Substitutions in a nanobody against a bacterial cupredoxin domain

The target was a cupredoxin domain-containing protein from an Alphaproteobacteria bacterium: MSKKFAVVLVGMMSVLAVHAQADDMQQIPLHIKDHAFVPAEVKVPADKKFKLVITNDDDNAAEFESSELNREKVVAGHGEITVFIGPLSAGTYGFYDDFHRDTTGKLVAQP

The starting nanobody, numbered sequentially along its chain, was: QVQLQESGGGLVQAGGSLRLSCAASGNSISGIAMGWYRQAPGKEREFVAAISSSGRTAYADSVKGRFTISRDNAKNTVYLQMNSLKPEDTAVYYCASNDFKYWGQGTQVTVSS

A model of the two together, with the target as the first chain:
């Protein structure tokens, strides 16, 4: 009496598609290194929301601060933060590091 | 020229609290961003907390919600309130200017289980 072990191949539903929900905002990187924003001029989309992903490569604290953008976001040494911005009209928007006041940059919002 | 002197370290049981002080002398620190760093045996020195001249604060993830940095410019002093202490908080704690130009000598914090 031979029992055949039937292996039923059930199609595995891909779970990889689930992680891509809810967020179509552009992510734009910005680094802080040697007390400088890299790049110092950041191109961003005008008239759309976006995420600015800020990575502090320095050992000490830094900040993304801008009155024009109404943002004041601290970054720990070796930290990373996400800053939600926009929609912005086309133009130039300044920012600086309140932990090192000579360190400045700008967003350039373009269509 | 600024000299920094830490105080308030010691031995404490897990779950306990300590308050560190960093007294500055020689010049005012009111315009200077200040921070706390720590170094445990066999580890690199790590960022703990910082406070800008305008009062903005930043914390390492490992201490967020447990530690509070503050400043009293009239006393030329920076504080670190450490609550809910854990054995992994055991280290020498250093006060420093955020640009690393001025450093204190450090104070030992030991958290026993």
């Amino acid at each position: 009496m031979s029992k055949k072990f039937a292996v039923v191949l059930v199609g595995m539903m891909s779970v990889l598609a689930v992680h891509a929900q809810a967020d179509d905002m552009q992510q734009i990187p910005l680094h802080i290194k040697d007390h400088a924003f890299v790049p110092a001029e950041v191109k961003v989309p005008a008239d759309k929301k976006f995420k600015l992903v800020i990575t502090n490569d320095d050992d000490n604290a830094a900040e993304f601060e801008s009155s024009e953008l109404n943002r004041e976001k601290v970054v720990a040494g070796h930290g990373e933060i996400t800053v939600f911005i926009g929609p912005l009209s086309a133009g130039t928007y300044g920012f600086y590091d309140d932990f090192h006041r000579d360190t400045t940059g700008k967003l350039v919002a373009q269509p | 020229q600024v000299q920094l002197q830490e105080s308030g370290g010691g031995l404490v049981q897990a779950g306990g609290s300590l308050r560190l002080s960093c007294a500055a002398s020689g010049n005012s620190i009111s315009g200077i961003a200040m921070g706390w760093y720590r170094q445990a045996p066999g580890k690199e020195r790590e960022f703990v907390a910082a406070i800008s001249s305008s009062g903005r604060t930043a914390y390492a993830d490992s201490v967020k919600g447990r530690f509070t940095i503050s400043r009293d410019n009239a006393k030329n002093t920076v504080y670190l309130q450490m609550n809910s202490l854990k054995p992994e908080d055991t280290a020498v704690y250093y006060c420093a200017s955020n640009d690393f130009k001025y450093w204190g000598q450090g104070t030992q914090v030991t958290v026993s289980s």

Every structure and binding effect described here was predicted by computer, not measured.

1. The first candidate carried S52N in CDR2, where the serine hydrogen-bonded to target D98 and lay against target F99. Following this substitution, the nanobody was predicted to bind more tightly. The asparagine kept those contacts and added a hydrogen bond to target E63, while binder R56 settled against target V74. The longer amide probably reached an acidic partner that the hydroxyl could not. S52N entered the baseline.

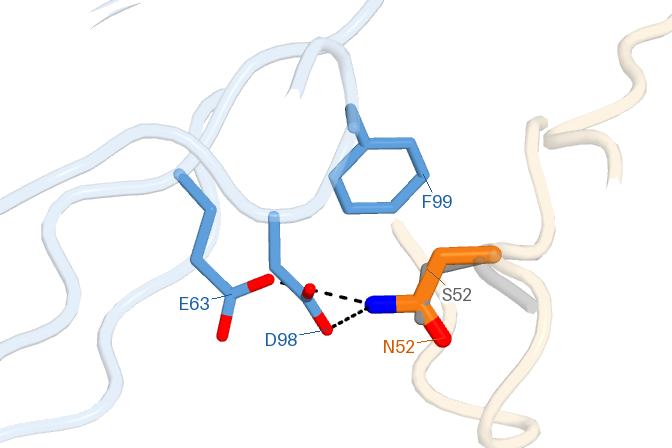
S52N with target E63, D98 and F99, showing the old side chain in gray, the new one in orange and target residues in blue. Each close-up shows one of several predicted models, with close polar atoms joined by dashes; only those that persist from model to model count as bonds in the text.

2. F100Y changed a CDR3 phenylalanine that rested on target D59 and N60. Once it was in the sequence, predicted affinity was far lower, and the baseline stood. The tyrosine kept the packing and even hydrogen-bonded to the backbone of N60, so the contacts did not explain the loss.

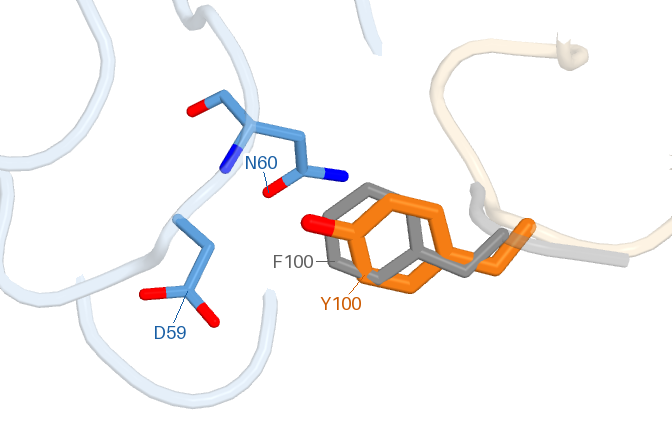
F100Y beside target D59 and N60.

3. S53K replaced a CDR2 serine that hydrogen-bonded to target R101. With lysine swapped in, the nanobody was expected to bind much like the baseline, and the substitution was not kept. K53 formed a salt bridge with target D98, and binder N52 and S54 gained hydrogen bonds to target E72. However, N52 let go of D98 and binder R56 lost its salt bridge to target E63, so the gains and losses may have cancelled.

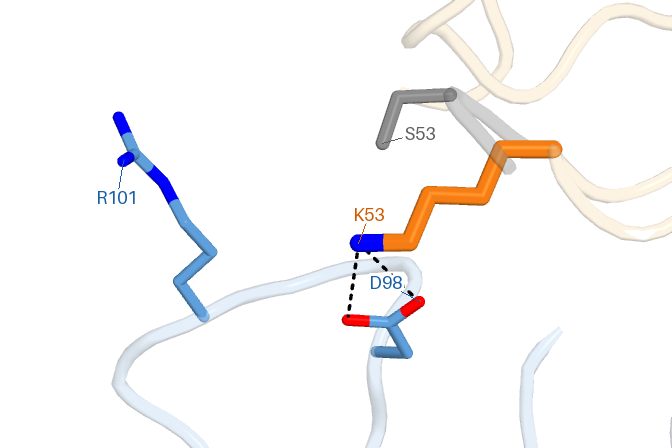
S53K with target D98 and R101.

4. G31N added a side chain at a CDR1 position with no consistent target contact. This variant was predicted to bind about as well as the baseline, which stayed in place. The asparagine found no lasting partner either, and binder R56 slipped off target V74 at no evident cost.

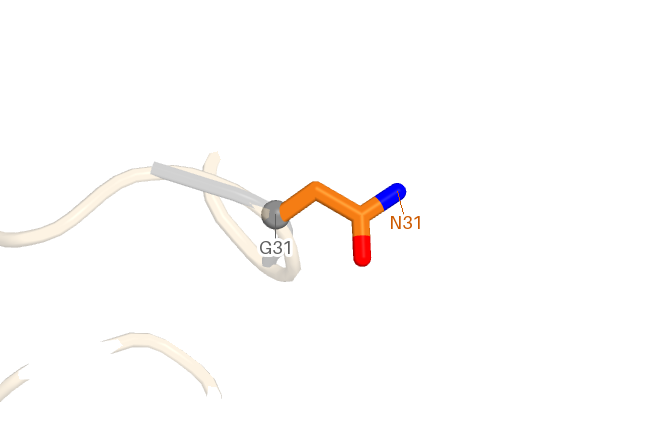
G31N, with no target residue near enough to be drawn.

5. S54V replaced a CDR2 serine that by now only grazed target D98. Predicted binding after this substitution was reduced, and it was dropped. The valine merely brushed target D98 and R101, while binder R56 left target V74 and formed salt bridges with target E65 and D98. A branched hydrophobic group probably suited these charged surroundings less well than a small hydroxyl.

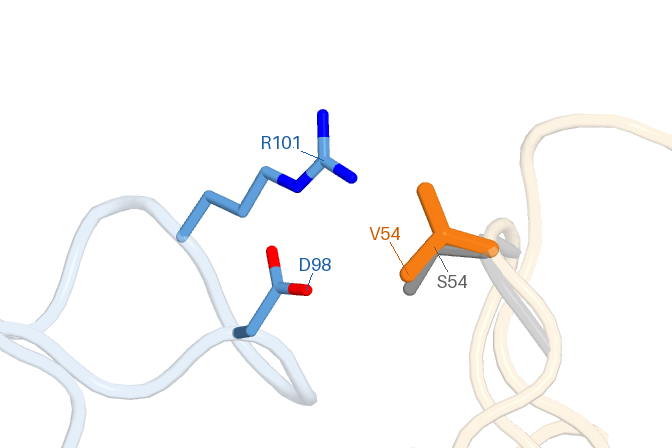
S54V near target D98 and R101.

6. This candidate combined N52S and S53R in CDR2 with N98Y in CDR3. Binder N52 had engaged target E63, D98 and F99, and S53 had bonded to target R101. Binder N98 had packed on target N60 and F99, with backbone-mediated hydrogen bonds to N60 and A61. Following these changes, binding was predicted to be far weaker, and none was kept. No reliable docking emerged. Disturbing polar anchors in both loops may have been too much, but the individual effects could not be separated.

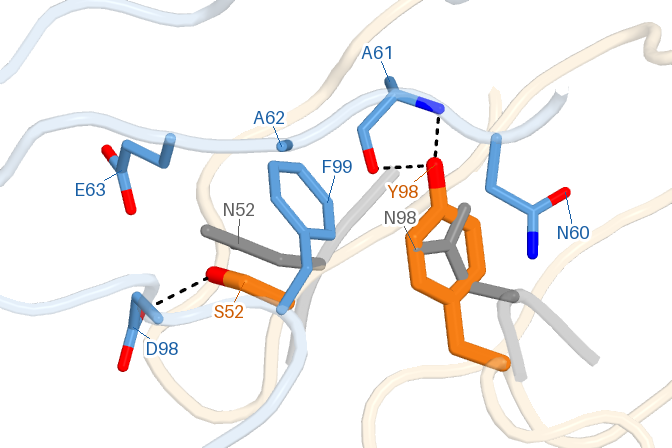
N98Y and N52S with target N60, A61, E63, D98 and F99.

7. A58S put a hydroxyl on a CDR2 alanine that sat against target V74. With serine in the sequence, computed affinity fell sharply, so the alanine stayed. S58 still touched V74 and added a hydrogen bond to the backbone of target A76. That bond may not have repaid the cost of stripping water from a hydroxyl on this nonpolar patch.

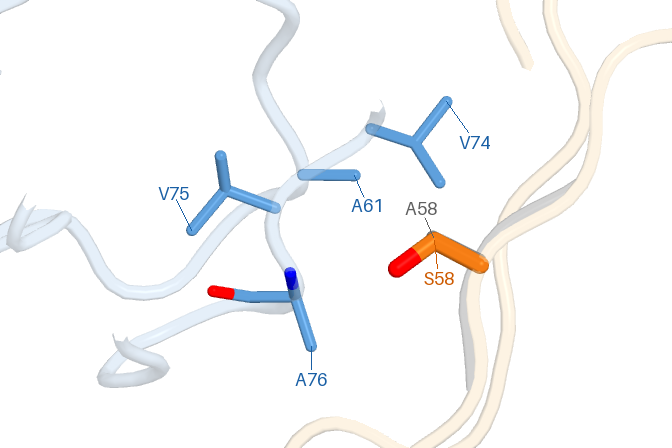
A58S against target A61, V74, V75 and A76.

8. T57Y enlarged a CDR2 residue that made only glancing contact with target V74. Swapping in tyrosine left the nanobody binding just like the baseline in the prediction, and it was not carried forward. The ring was no more engaged than the threonine, presumably because it pointed away from the interface, and binder R56 lost its contact with V74.

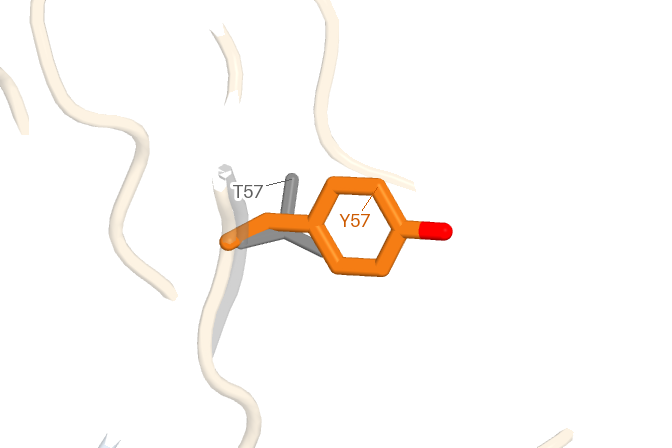
T57Y, with no target residue within drawing range.

9. A33G removed a CDR1 methyl group that packed against target F99. The A33G variant was predicted to bind better and became the baseline. The glycine hardly touched F99, but CDR2 rearranged its contacts. Binder N52 traded target D98 for E72 and came to rest on target V74, and binder S54 also bonded to E72. Binder R56 gave up target E63 and V74. Removing the methyl may have let the nanobody seat more comfortably around F99.

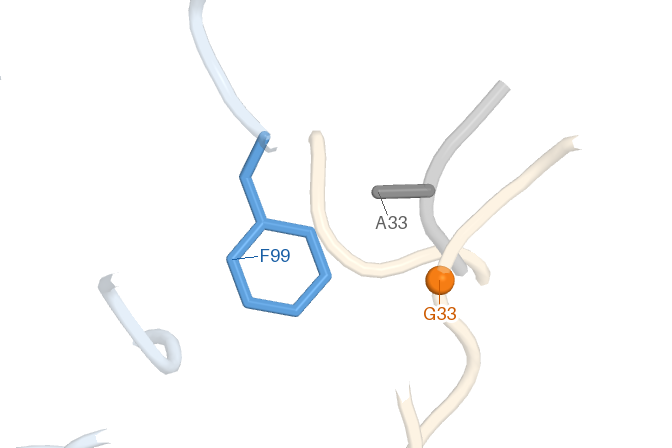
A33G next to target F99.

10. D99E lengthened a CDR3 aspartate that lightly brushed target N60. Modelled binding after this substitution was greatly reduced, and the aspartate was retained. The glutamate lay against target H100, binder Y37 met target N60 and A61, and binder A50 met target F99. Meanwhile, binder A58 came off target V75 and A76, and binder N98 lost its backbone hydrogen bond to N60. The longer side chain seemed to shift the nanobody away from more valuable contacts.

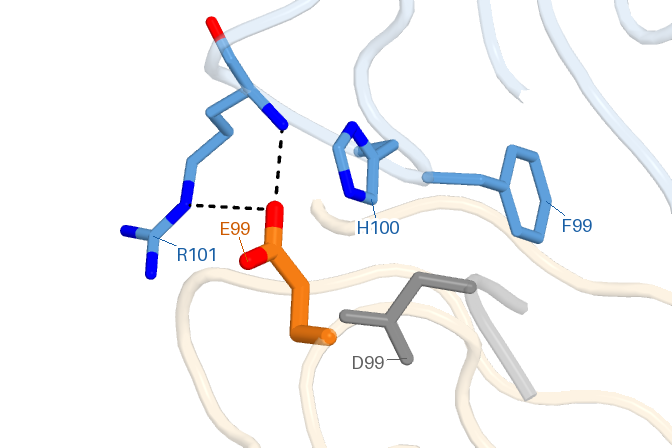
D99E with target F99, H100 and R101, the earlier binder superimposed on the new pose.

11. N52K, R56N and A58V came together in CDR2. Binder N52 had bonded to target E63 and E72 and packed on V74 and F99, R56 had formed a salt bridge with E72, and A58 had lain along target V74, V75 and A76. Following these substitutions, the nanobody was expected to bind far less tightly, and the baseline was unchanged. The complex could not be modelled with confidence. Crowding at positions 52 and 58 was a plausible cause, though no single change could be blamed.

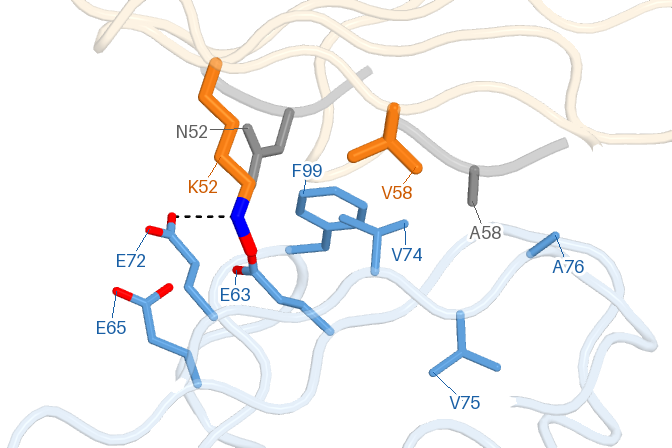
N52K and A58V with target E63, E72, V74, V75, A76 and F99.

12. F100Y was tried again, now alongside G33, with the phenylalanine still resting on target D59 and N60. Once it was in, predicted affinity was much lower, and it was discarded. The tyrosine bonded to the backbone of both target residues, but binder N52 and S54 lost target E72, and N52 left target V74. Accommodating the hydroxyl may have displaced CDR2, although the earlier F100Y candidate did poorly without any such shift.

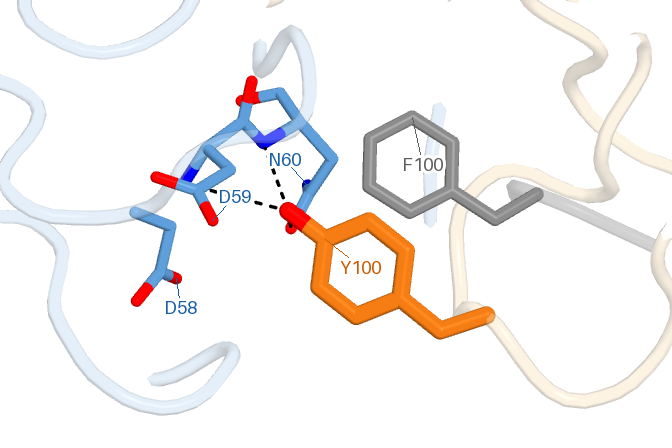
F100Y with target D58, D59 and N60.

13. N52L exchanged the CDR2 amide that bonded to target E63 and E72 for a hydrocarbon of similar size. With leucine swapped in, the nanobody ended up a far weaker binder in the prediction, so N52 stayed. No dependable pose was found. Leucine might have suited target V74 and F99, but it would probably have left the neighbouring carboxylates without a hydrogen-bond donor.

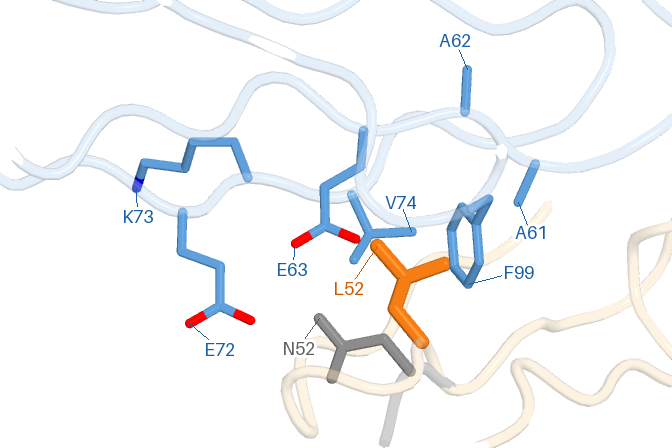
N52L laid onto the baseline pose, with target E63, E72, V74 and F99.

14. N98L made the same exchange in CDR3, where the asparagine packed on target A61 and F99 and hydrogen-bonded to N60 and A61. This variant was predicted to bind far worse and was set aside. Its placement on the target was uncertain. Leucine cannot reproduce the side-chain bond to the A61 backbone, which probably helped to locate the loop.

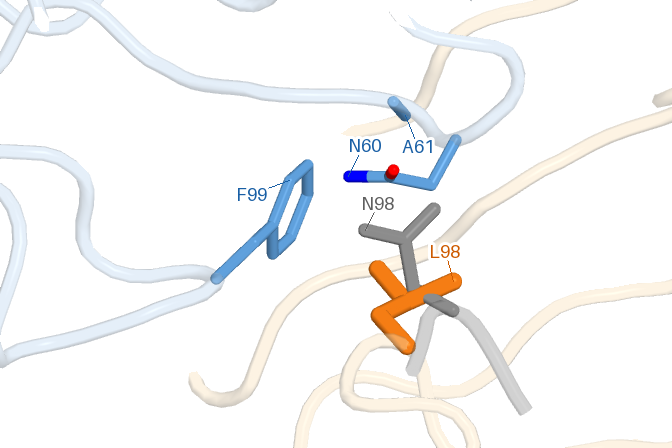
N98L with target N60, A61 and F99.

15. The next candidate combined G33R in CDR1 with R56N and Y59L in CDR2. Binder G33 and Y59 had only skimmed target F99 and A76, respectively, while R56 had paired with target E72. Computed binding after these substitutions was sharply reduced, and none was adopted. There was no trustworthy pose to inspect. Arginine may have been too bulky where glycine had outperformed alanine, but its effect was not isolated.

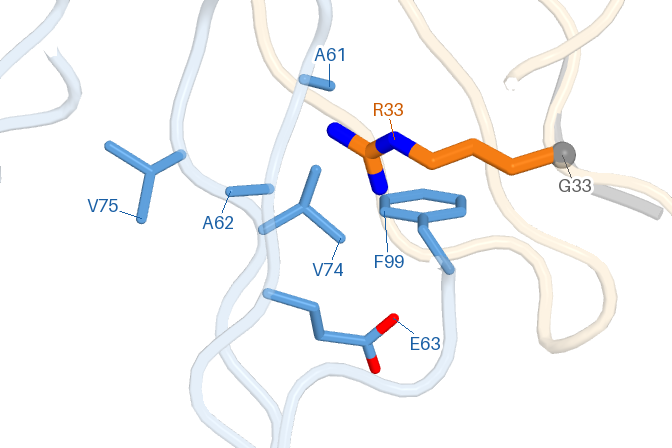
G33R laid onto the baseline pose, with target A61, E63, V74 and F99.

16. R56L replaced the CDR2 arginine that both packed against target E72 and formed a salt bridge with it. Following R56L, the nanobody was predicted to bind more tightly, giving a new baseline. Leucine kept the packing, although the salt bridge disappeared, as did the bond from binder S54 to E72. An exposed salt bridge often contributes little, and a less flexible nonpolar side chain may have covered the glutamate's aliphatic stem at lower cost.

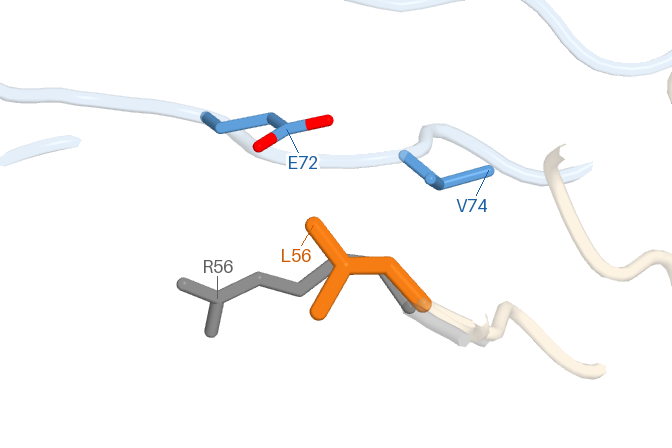
R56L with target E72 and V74.

17. S53K and L56F in CDR2 were combined with D99N in CDR3. Binder S53 had grazed target D98, L56 had rested on target E72, and D99 had brushed target N60. Once all three were in the sequence, predicted affinity was higher, and they joined the baseline. K53 formed a salt bridge with D98, F56 lay against E72, N99 stayed peripheral, and binder S54 regained its bond to E72. The added positive charge and the removal of an acid may have suited this acidic surface. Still, S53K alone had been neutral in an earlier background, and the credit could not be assigned.

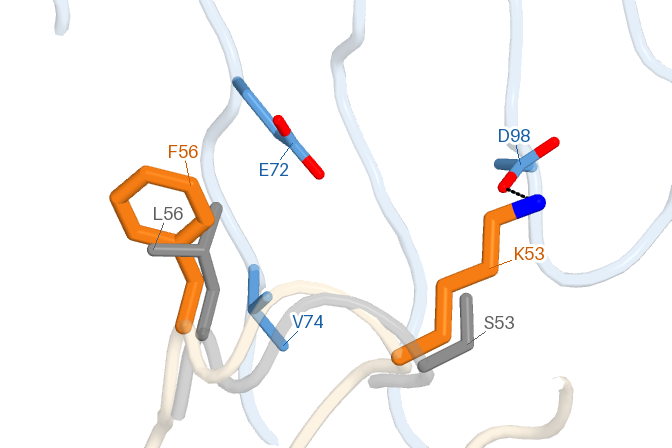
L56F and S53K with target E72, V74 and D98.

18. N52Q added a methylene to the CDR2 residue that bonded to target E63 and E72 and packed on V74 and F99. Swapping in glutamine gave a much weaker predicted binder, and the asparagine was kept. The nanobody no longer docked convincingly. Since the amide was preserved, the site probably demanded the right length as well as the right chemistry.

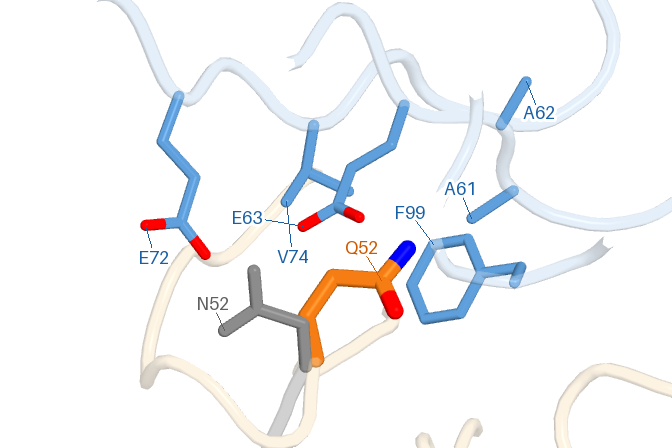
N52Q laid onto the baseline pose, with target E63, E72, V74 and F99.

The best design was candidate 17, which differed from the start by A33G, S52N, S53K, R56F and D99N. It was predicted to bind far better than the starting nanobody, with a confidently modelled interface.

Its sequence was: QVQLQESGGGLVQAGGSLRLSCAASGNSISGIGMGWYRQAPGKEREFVAAINKSGFTAYADSVKGRFTISRDNAKNTVYLQMNSLKPEDTAVYYCASNNFKYWGQGTQVTVSS

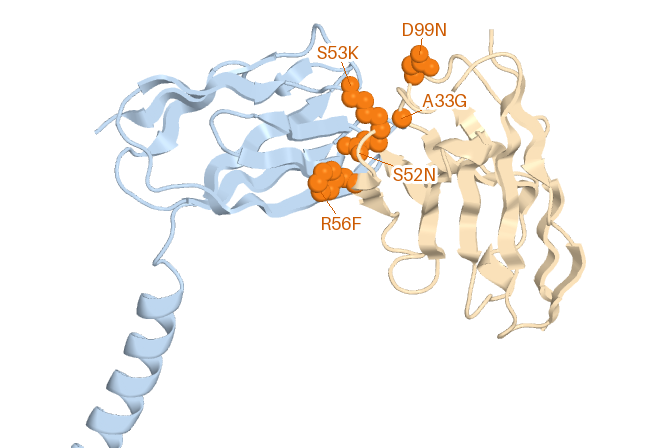
The final complex, with the target in pale blue, the binder in pale orange and the side chains that differ from the start as orange spheres.

The predictions favored asparagines at the heart of the interface, with binder N52 bonding to target E63 and E72, and binder N98 holding target N60 and A61, both against target F99. Around them, they favored nonpolar packing from binder A58 on target V74 to A76, and from binder F100 on target D59 and N60. Framework F47, never varied, covered target A61, A76 and G77. They also preferred glycine at binder position 33, a small polar residue at 54 and a hydrophobic one at 56, while lysine at 53 and asparagine at 99 helped only as part of a combination, if at all. Positions 31 and 57 appeared indifferent to the changes tried.

The substitutions to avoid, by these predictions, were leucine at 52 or 98, valine at 54, longer side chains at 52 or 99, and hydroxyls at 58 or 100, even when those hydroxyls made new hydrogen bonds.